Scientist: The target is a pyridoxamine 5'-phosphate oxidase family protein from Micromonospora: MVDREPVAEPSFASEGSTPTPWSRAHERLAEAGEFYLSTVRPDGRPHAVPLLGMWLDGAMYFCSSESAQKVRNLAANPQCVLTAAGPDLDLSIEGTASRVTDKETLERVADGYGTKHGWPVTVVDGGLDGDGIGPAPYVVYEVTPAKVIGMDKEAGFNVTRWRFA

The starting design is a 79-residue minibinder: SEEKKEKVFELAYERIDKFVKKYPETSKKNPALLFYLALETTEELMNELDDDDDDDDDDNDDDIYEIATFLMEIFMKQL

Structure prediction before any mutation:
């Protein structure tokens, strides 16, 4: 995935404020590792769980046990939201999840789990090996963003939306 | 059931204990990782030990959170 520059929309919170620059949101996404993933159950009810992820090359990545509820939800409906709260900027990422199976991307995600989260996972056919935590493969998802919403709690209390083409 | 929850707890404990023993410094310094592993392991085991009835999988979250939180309480005291 190539890291894209989204189009910022006007702030909703302050008449004189400018939108929060994407560079601040991008930096916070790159720093963040803890998210809540919201998915839709097959019956339409929402589901939200915490997870450890990473922002790489313009998308959010996470892995999961293949039997998890979030995996069943995404198989029926790939639409999801990832949210991260921070001291100065809260973010929500609306996007679509797709399973990653190409080795090159799996290796970058595995490196991210090791360096960012301290979990020394390794690549296996179809996903990641969790180093004894569960049966392989842990499936990897790429969430391609369509829209990010940021609530800026530091610079004038504004809301910015970033839309990806 | 209580029997399923106890079995899931025992199996999850075993897996997390192995991880903590192998990576004690990581476990001590990064409790968010350990919590995530406890949640994922517990959910996997809850699903693995189900009797395959589709109707009863909707509200496992409370049990998963209960077991994972209890695991964290145990391991954070050890670390």

What does the site look like?

Colleague: Every structure and outcome here is a computed prediction, not a measurement. The target offers a hydrophobic patch of Leu51, Leu52, Trp119 and Ile133, covered by binder Phe19 from helix 1 and Leu33, Tyr36 and Leu37 from helix 3. Further along helix 3, binder Glu40 and Glu43 meet the target's more polar stretch from Ser65 to Lys70. Aspartates in the binder's helix 4 pair with target Arg41 and Arg45.

Scientist: What if the first step changes the binder's tyrosine 23 to tryptophan?

Colleague: That is predicted to be tolerated, without gain. In this loop, either ring rests on target Pro120 and hydrogen-bonds to target Asp131, though binder Asn30 loses a hydrogen bond. The starting design remains the current lead.

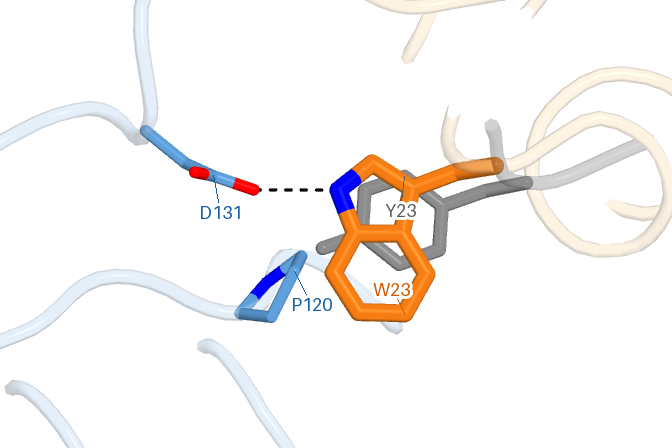
Tyrosine 23 to tryptophan, with the old side chain gray, the new one orange, and target Pro120 and Asp131 blue. In every panel, a dashed line is a polar contact in that particular model; the text follows the consensus of the predictions, so the two can differ.

Scientist: And leucine 33 to threonine?

Colleague: Predicted binding is about level, so leucine stays. Threonine gives up contact with target Trp119 and hydrogen-bonds to the backbone of target His117, while binder Asn30 loses its bond there. The trade appears even.

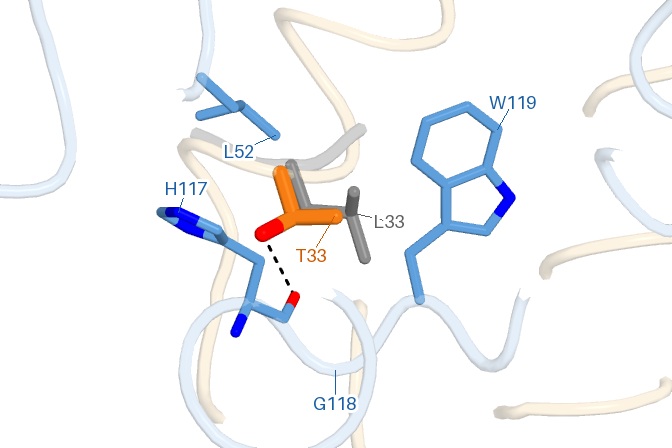
Leucine 33 to threonine, beside target Leu52, His117 and Trp119.

Scientist: What about glutamate 40 to arginine?

Colleague: It is predicted to bind worse. Glutamate forms a salt bridge with target Lys70 and a hydrogen bond to the backbone of target Ser65. The arginine variant cannot be placed reliably, so repulsion from that lysine is only an inference.

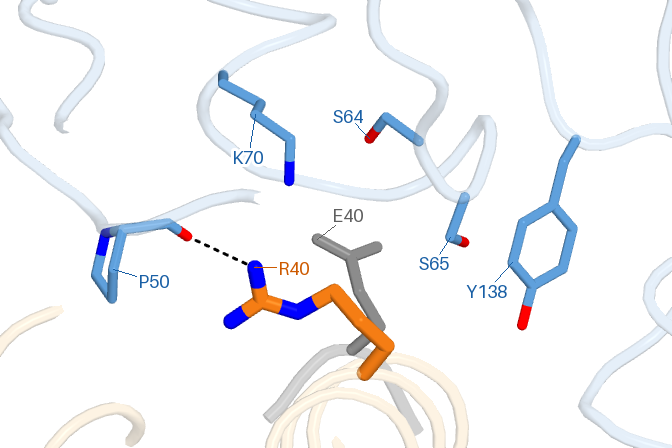
Glutamate 40 to arginine, with target Ser65 and Lys70.

Scientist: Suppose leucine 33 to phenylalanine comes with aspartate 61 to lysine.

Colleague: The pair is predicted to be neutral and is not kept. The binder shifts, with Phe33 still against target Leu52 and Trp119 and its backbone bonding to target Glu34. Binder Lys61 loses the aspartate's links to target Arg41 and His47. The two effects may offset each other.

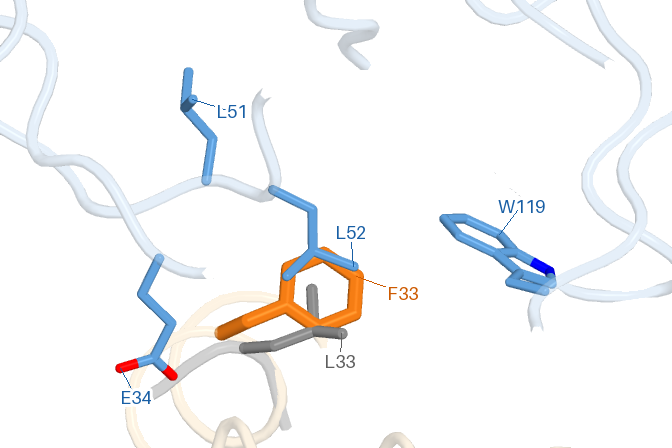
Leucine 33 to phenylalanine near target Glu34, Leu52 and Trp119, with the old binder laid onto the new pose.

Scientist: How does threonine 26 to asparagine fare, in helix 2?

Colleague: It brings a large predicted gain and becomes the current lead. Threonine only leans on target Gly118, whereas asparagine also hydrogen-bonds to its backbone. Glycine leaves its backbone accessible, which probably suits the amide. Binder Phe19 also reaches target Pro120.

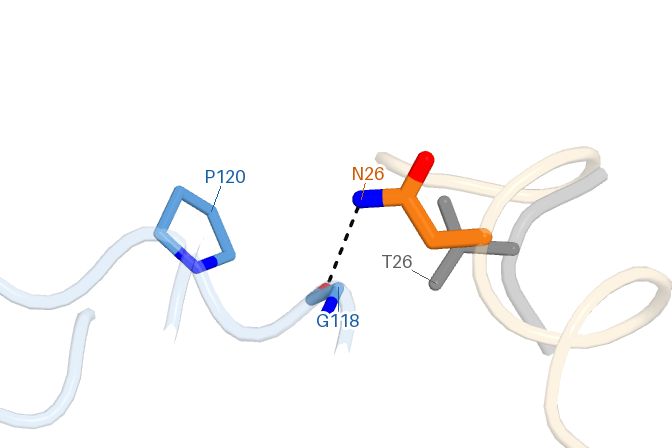
Threonine 26 to asparagine, beside target Gly118 and Pro120.

Scientist: On that lead, what does glutamate 43 to glutamine do?

Colleague: It is predicted to weaken binding greatly. Glutamate lies against target Ala68 and bonds to the backbone of target Gln69; glutamine holds no lasting contact. A negative charge may suit the backbone NH groups at the start of that target helix.

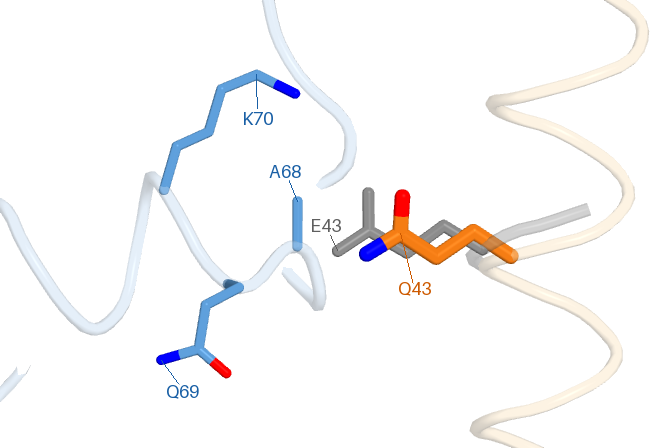
Glutamate 43 to glutamine, with target Ala68, Gln69 and Lys70.

Scientist: And asparagine 26 to lysine?

Colleague: That is a large predicted loss. Lysine only grazes target Gly118, and the backbone hydrogen bond disappears. Since threonine also lacks it in the starting design, the position seems to reward asparagine's particular reach and geometry.

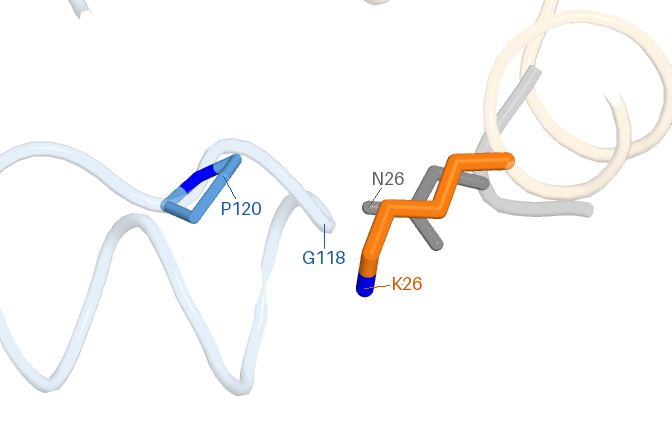
Asparagine 26 to lysine, near target Gly118 and Pro120.

Scientist: The next step combines tyrosine 36 to phenylalanine with aspartate 50 to asparagine.

Colleague: This design is predicted to bind better, and both changes enter the current lead. Phe36 keeps target Leu51 and Leu52 and adds target Trp119, which tyrosine misses in the preceding lead. Shedding the hydroxyl may suit this greasy patch. Binder position 50, in a loop, makes no stable contact either way, but neither change can be credited alone.

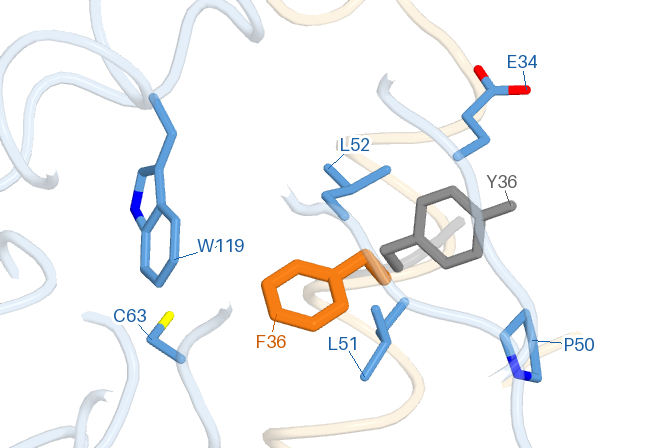
Tyrosine 36 to phenylalanine, among target Leu51, Leu52 and Trp119.

Scientist: What happens with tyrosine 23 to isoleucine?

Colleague: It is expected to hurt. The shorter, branched side chain loses target Pro120 and Asp131, and binder Asn26 comes away from target Gly118. The ring may help hold that neighboring segment in place.

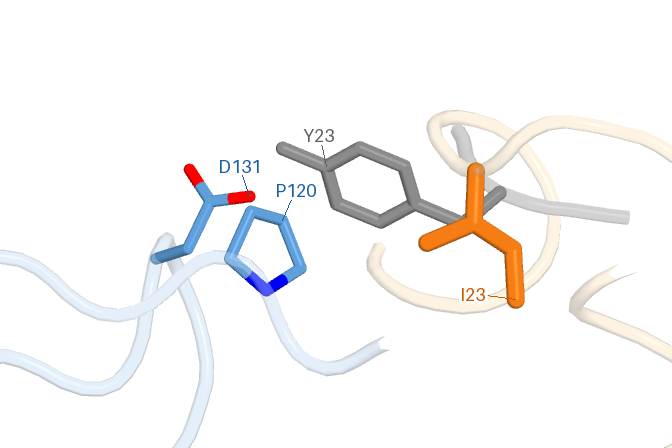
Tyrosine 23 to isoleucine, with target Pro120 and Asp131.

Scientist: And glutamate 40 to tyrosine?

Colleague: That is predicted to be damaging. Tyrosine touches target Trp119 and Tyr138 and bonds to the backbone of target Leu52, but abandons target Ser65 and Lys70. New packing apparently cannot replace the carboxylate's interactions.

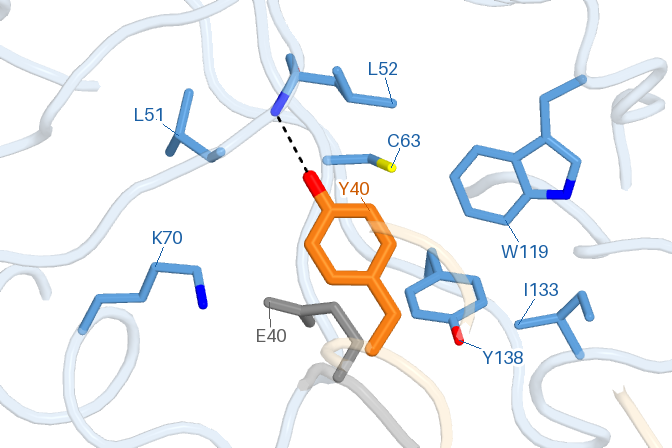
Glutamate 40 to tyrosine, among target Leu52, Lys70, Trp119 and Tyr138.

Scientist: How about leucine 37 to isoleucine?

Colleague: Predicted binding hardly moves, and leucine stays. Both isomers sit against target Trp119 and Ile133, suggesting that this spot accepts either branching pattern.

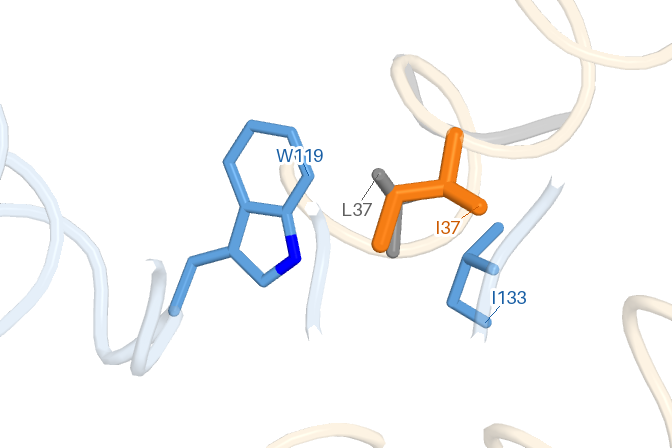
Leucine 37 to isoleucine, beside target Trp119 and Ile133.

Scientist: What does aspartate 61 to glutamate do?

Colleague: It is predicted to be tolerated, leaving the current lead in place. The longer acid keeps the salt bridge to target Arg41 and the hydrogen bond to target His47.

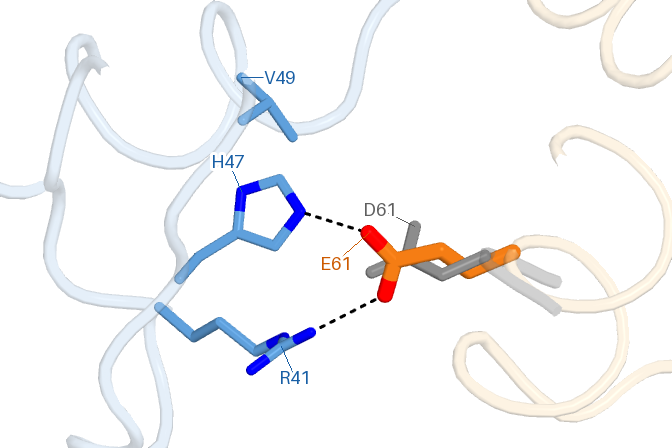
Aspartate 61 to glutamate, with target Arg41 and His47.

Scientist: Now take phenylalanine 35 to isoleucine together with glutamate 43 to lysine.

Colleague: Together they are predicted to bind far worse. Binder position 35 loses only a glancing contact with target Pro50. Lys43 puts a positive charge near target Lys70, and binder Glu40 loses its bond to target Ser65. Losing the acid is a plausible cause, given the glutamine result, though this step does not separate the changes.

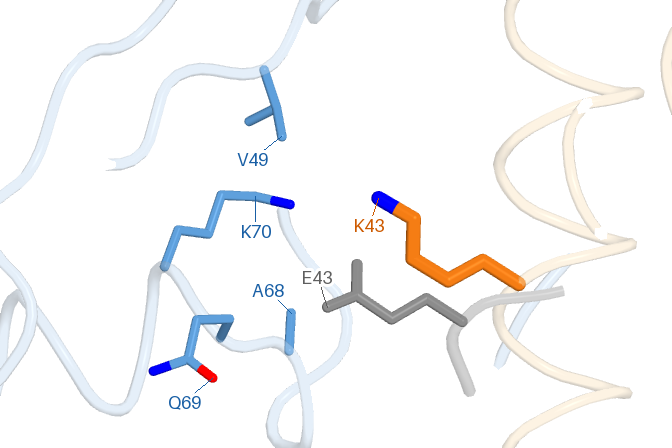
Glutamate 43 to lysine, near target Ala68, Gln69 and Lys70.

Scientist: And tyrosine 23 to phenylalanine?

Colleague: Binding is expected to stay much the same, so tyrosine remains. Phenylalanine loses target Asp131 but keeps target Pro120. Alongside tryptophan and isoleucine, this suggests that the aromatic ring matters more than the hydrogen bond.

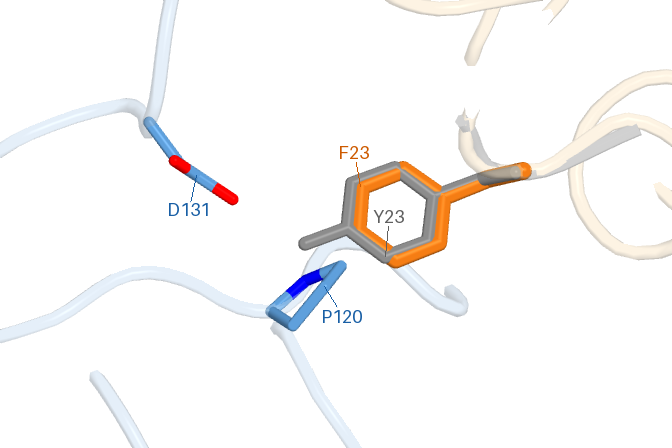
Tyrosine 23 to phenylalanine, beside target Pro120 and Asp131.

Scientist: What about phenylalanine 36 to tyrosine plus glutamate 40 to glutamine?

Colleague: The predicted loss is large. Tyr36 retains only target Leu52, while Gln40 trades target Ser65 and Lys70 for contact with target Tyr138. Binder Asp61 also loses its partners. Both changes may contribute, through poorer packing and a missing charge.

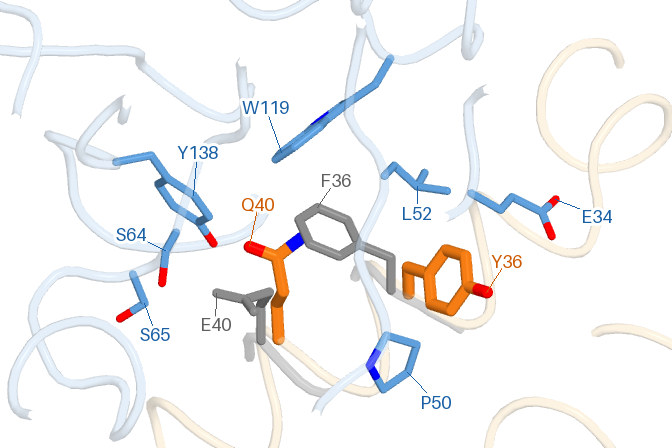
Phenylalanine 36 to tyrosine and glutamate 40 to glutamine, with target Leu52, Ser65, Trp119 and Tyr138.

Scientist: How does threonine 41 to serine fare, in helix 3?

Colleague: It is predicted to strengthen binding and joins the current lead. Threonine merely brushes target Ile133 and Tyr138, whereas serine hydrogen-bonds to that isoleucine's backbone. Dropping the methyl group may let the hydroxyl approach. Binder Arg15 also engages target Ile133, and binder Phe19 regains target Pro120.

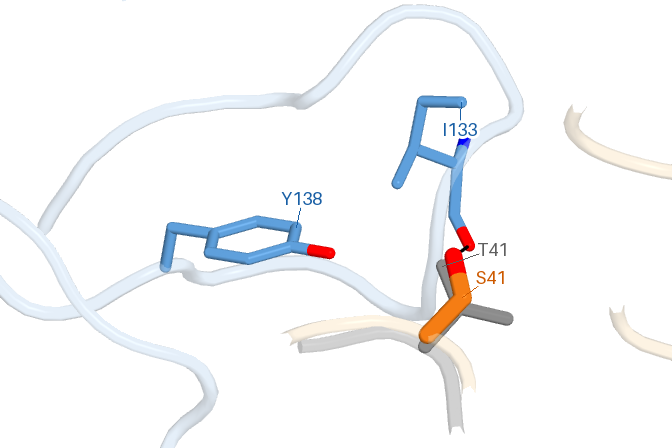
Threonine 41 to serine, near target Ile133 and Tyr138.

Scientist: And aspartate 51 to proline?

Colleague: It is predicted to make no real difference and is not kept. Neither residue in this binder loop holds on to the target, which probably explains why.

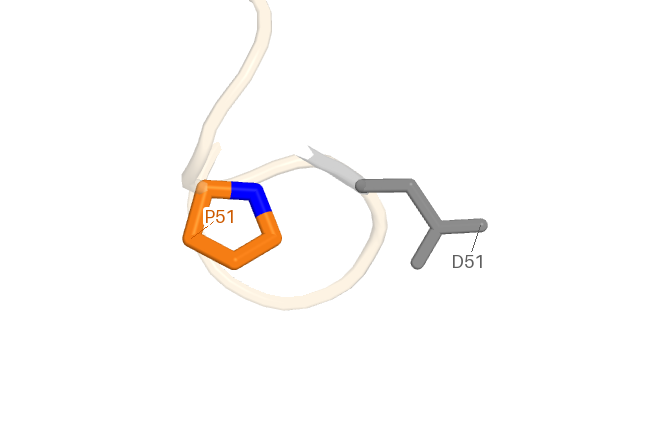
Aspartate 51 to proline, with the old binder laid onto the new pose and no target residue close enough to draw.

Scientist: What does aspartate 61 to glutamate do on this lead?

Colleague: Again it is predicted to be neutral, and aspartate stays. Either acid reaches target Arg41 and His47, so length seems unimportant here.

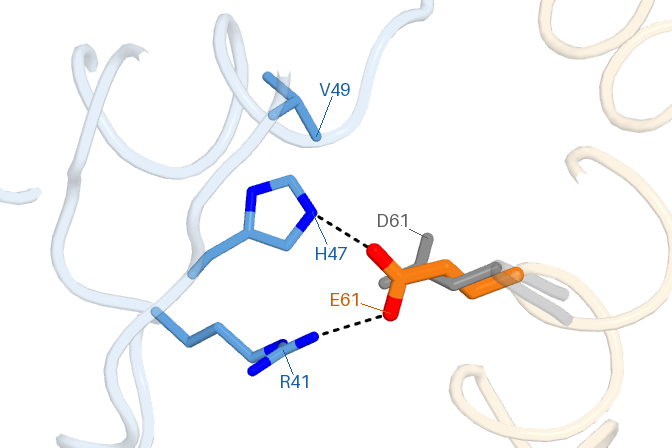
Aspartate 61 to glutamate, beside target Arg41, His47 and Val49.

Scientist: Which design comes out best overall?

Colleague: The one carrying Asn26, Phe36, Ser41 and Asn50, predicted to bind far better than the start, with a confidently modelled interface: SEEKKEKVFELAYERIDKFVKKYPENSKKNPALLFFLALESTEELMNELNDDDDDDDDDNDDDIYEIATFLMEIFMKQL

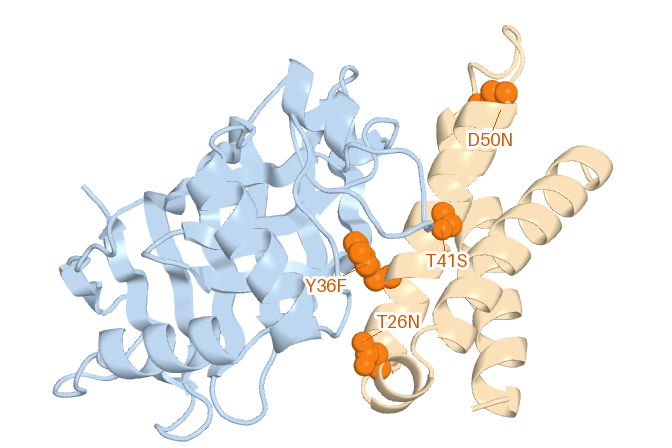
The final complex, with the target pale blue, the binder pale orange and side chains that differ from the start as orange spheres.

Scientist: So what does this target want from a binder?

Colleague: The predictions favor a hydrophobic center, with binder Phe19, Leu33, Phe36 and Leu37 around target Trp119, and an aromatic ring at binder position 23 against target Pro120. Beside it, they favor compact polar side chains that reach the target's backbone: Asn26 to target Gly118 and Ser41 to target Ile133. They also favor glutamates at binder positions 40 and 43, near target Lys70, while positions 33, 37, 51 and 61 allow some variation. They argue against lysine at 26, isoleucine at 23, and neutralizing or reversing the charge of either glutamate.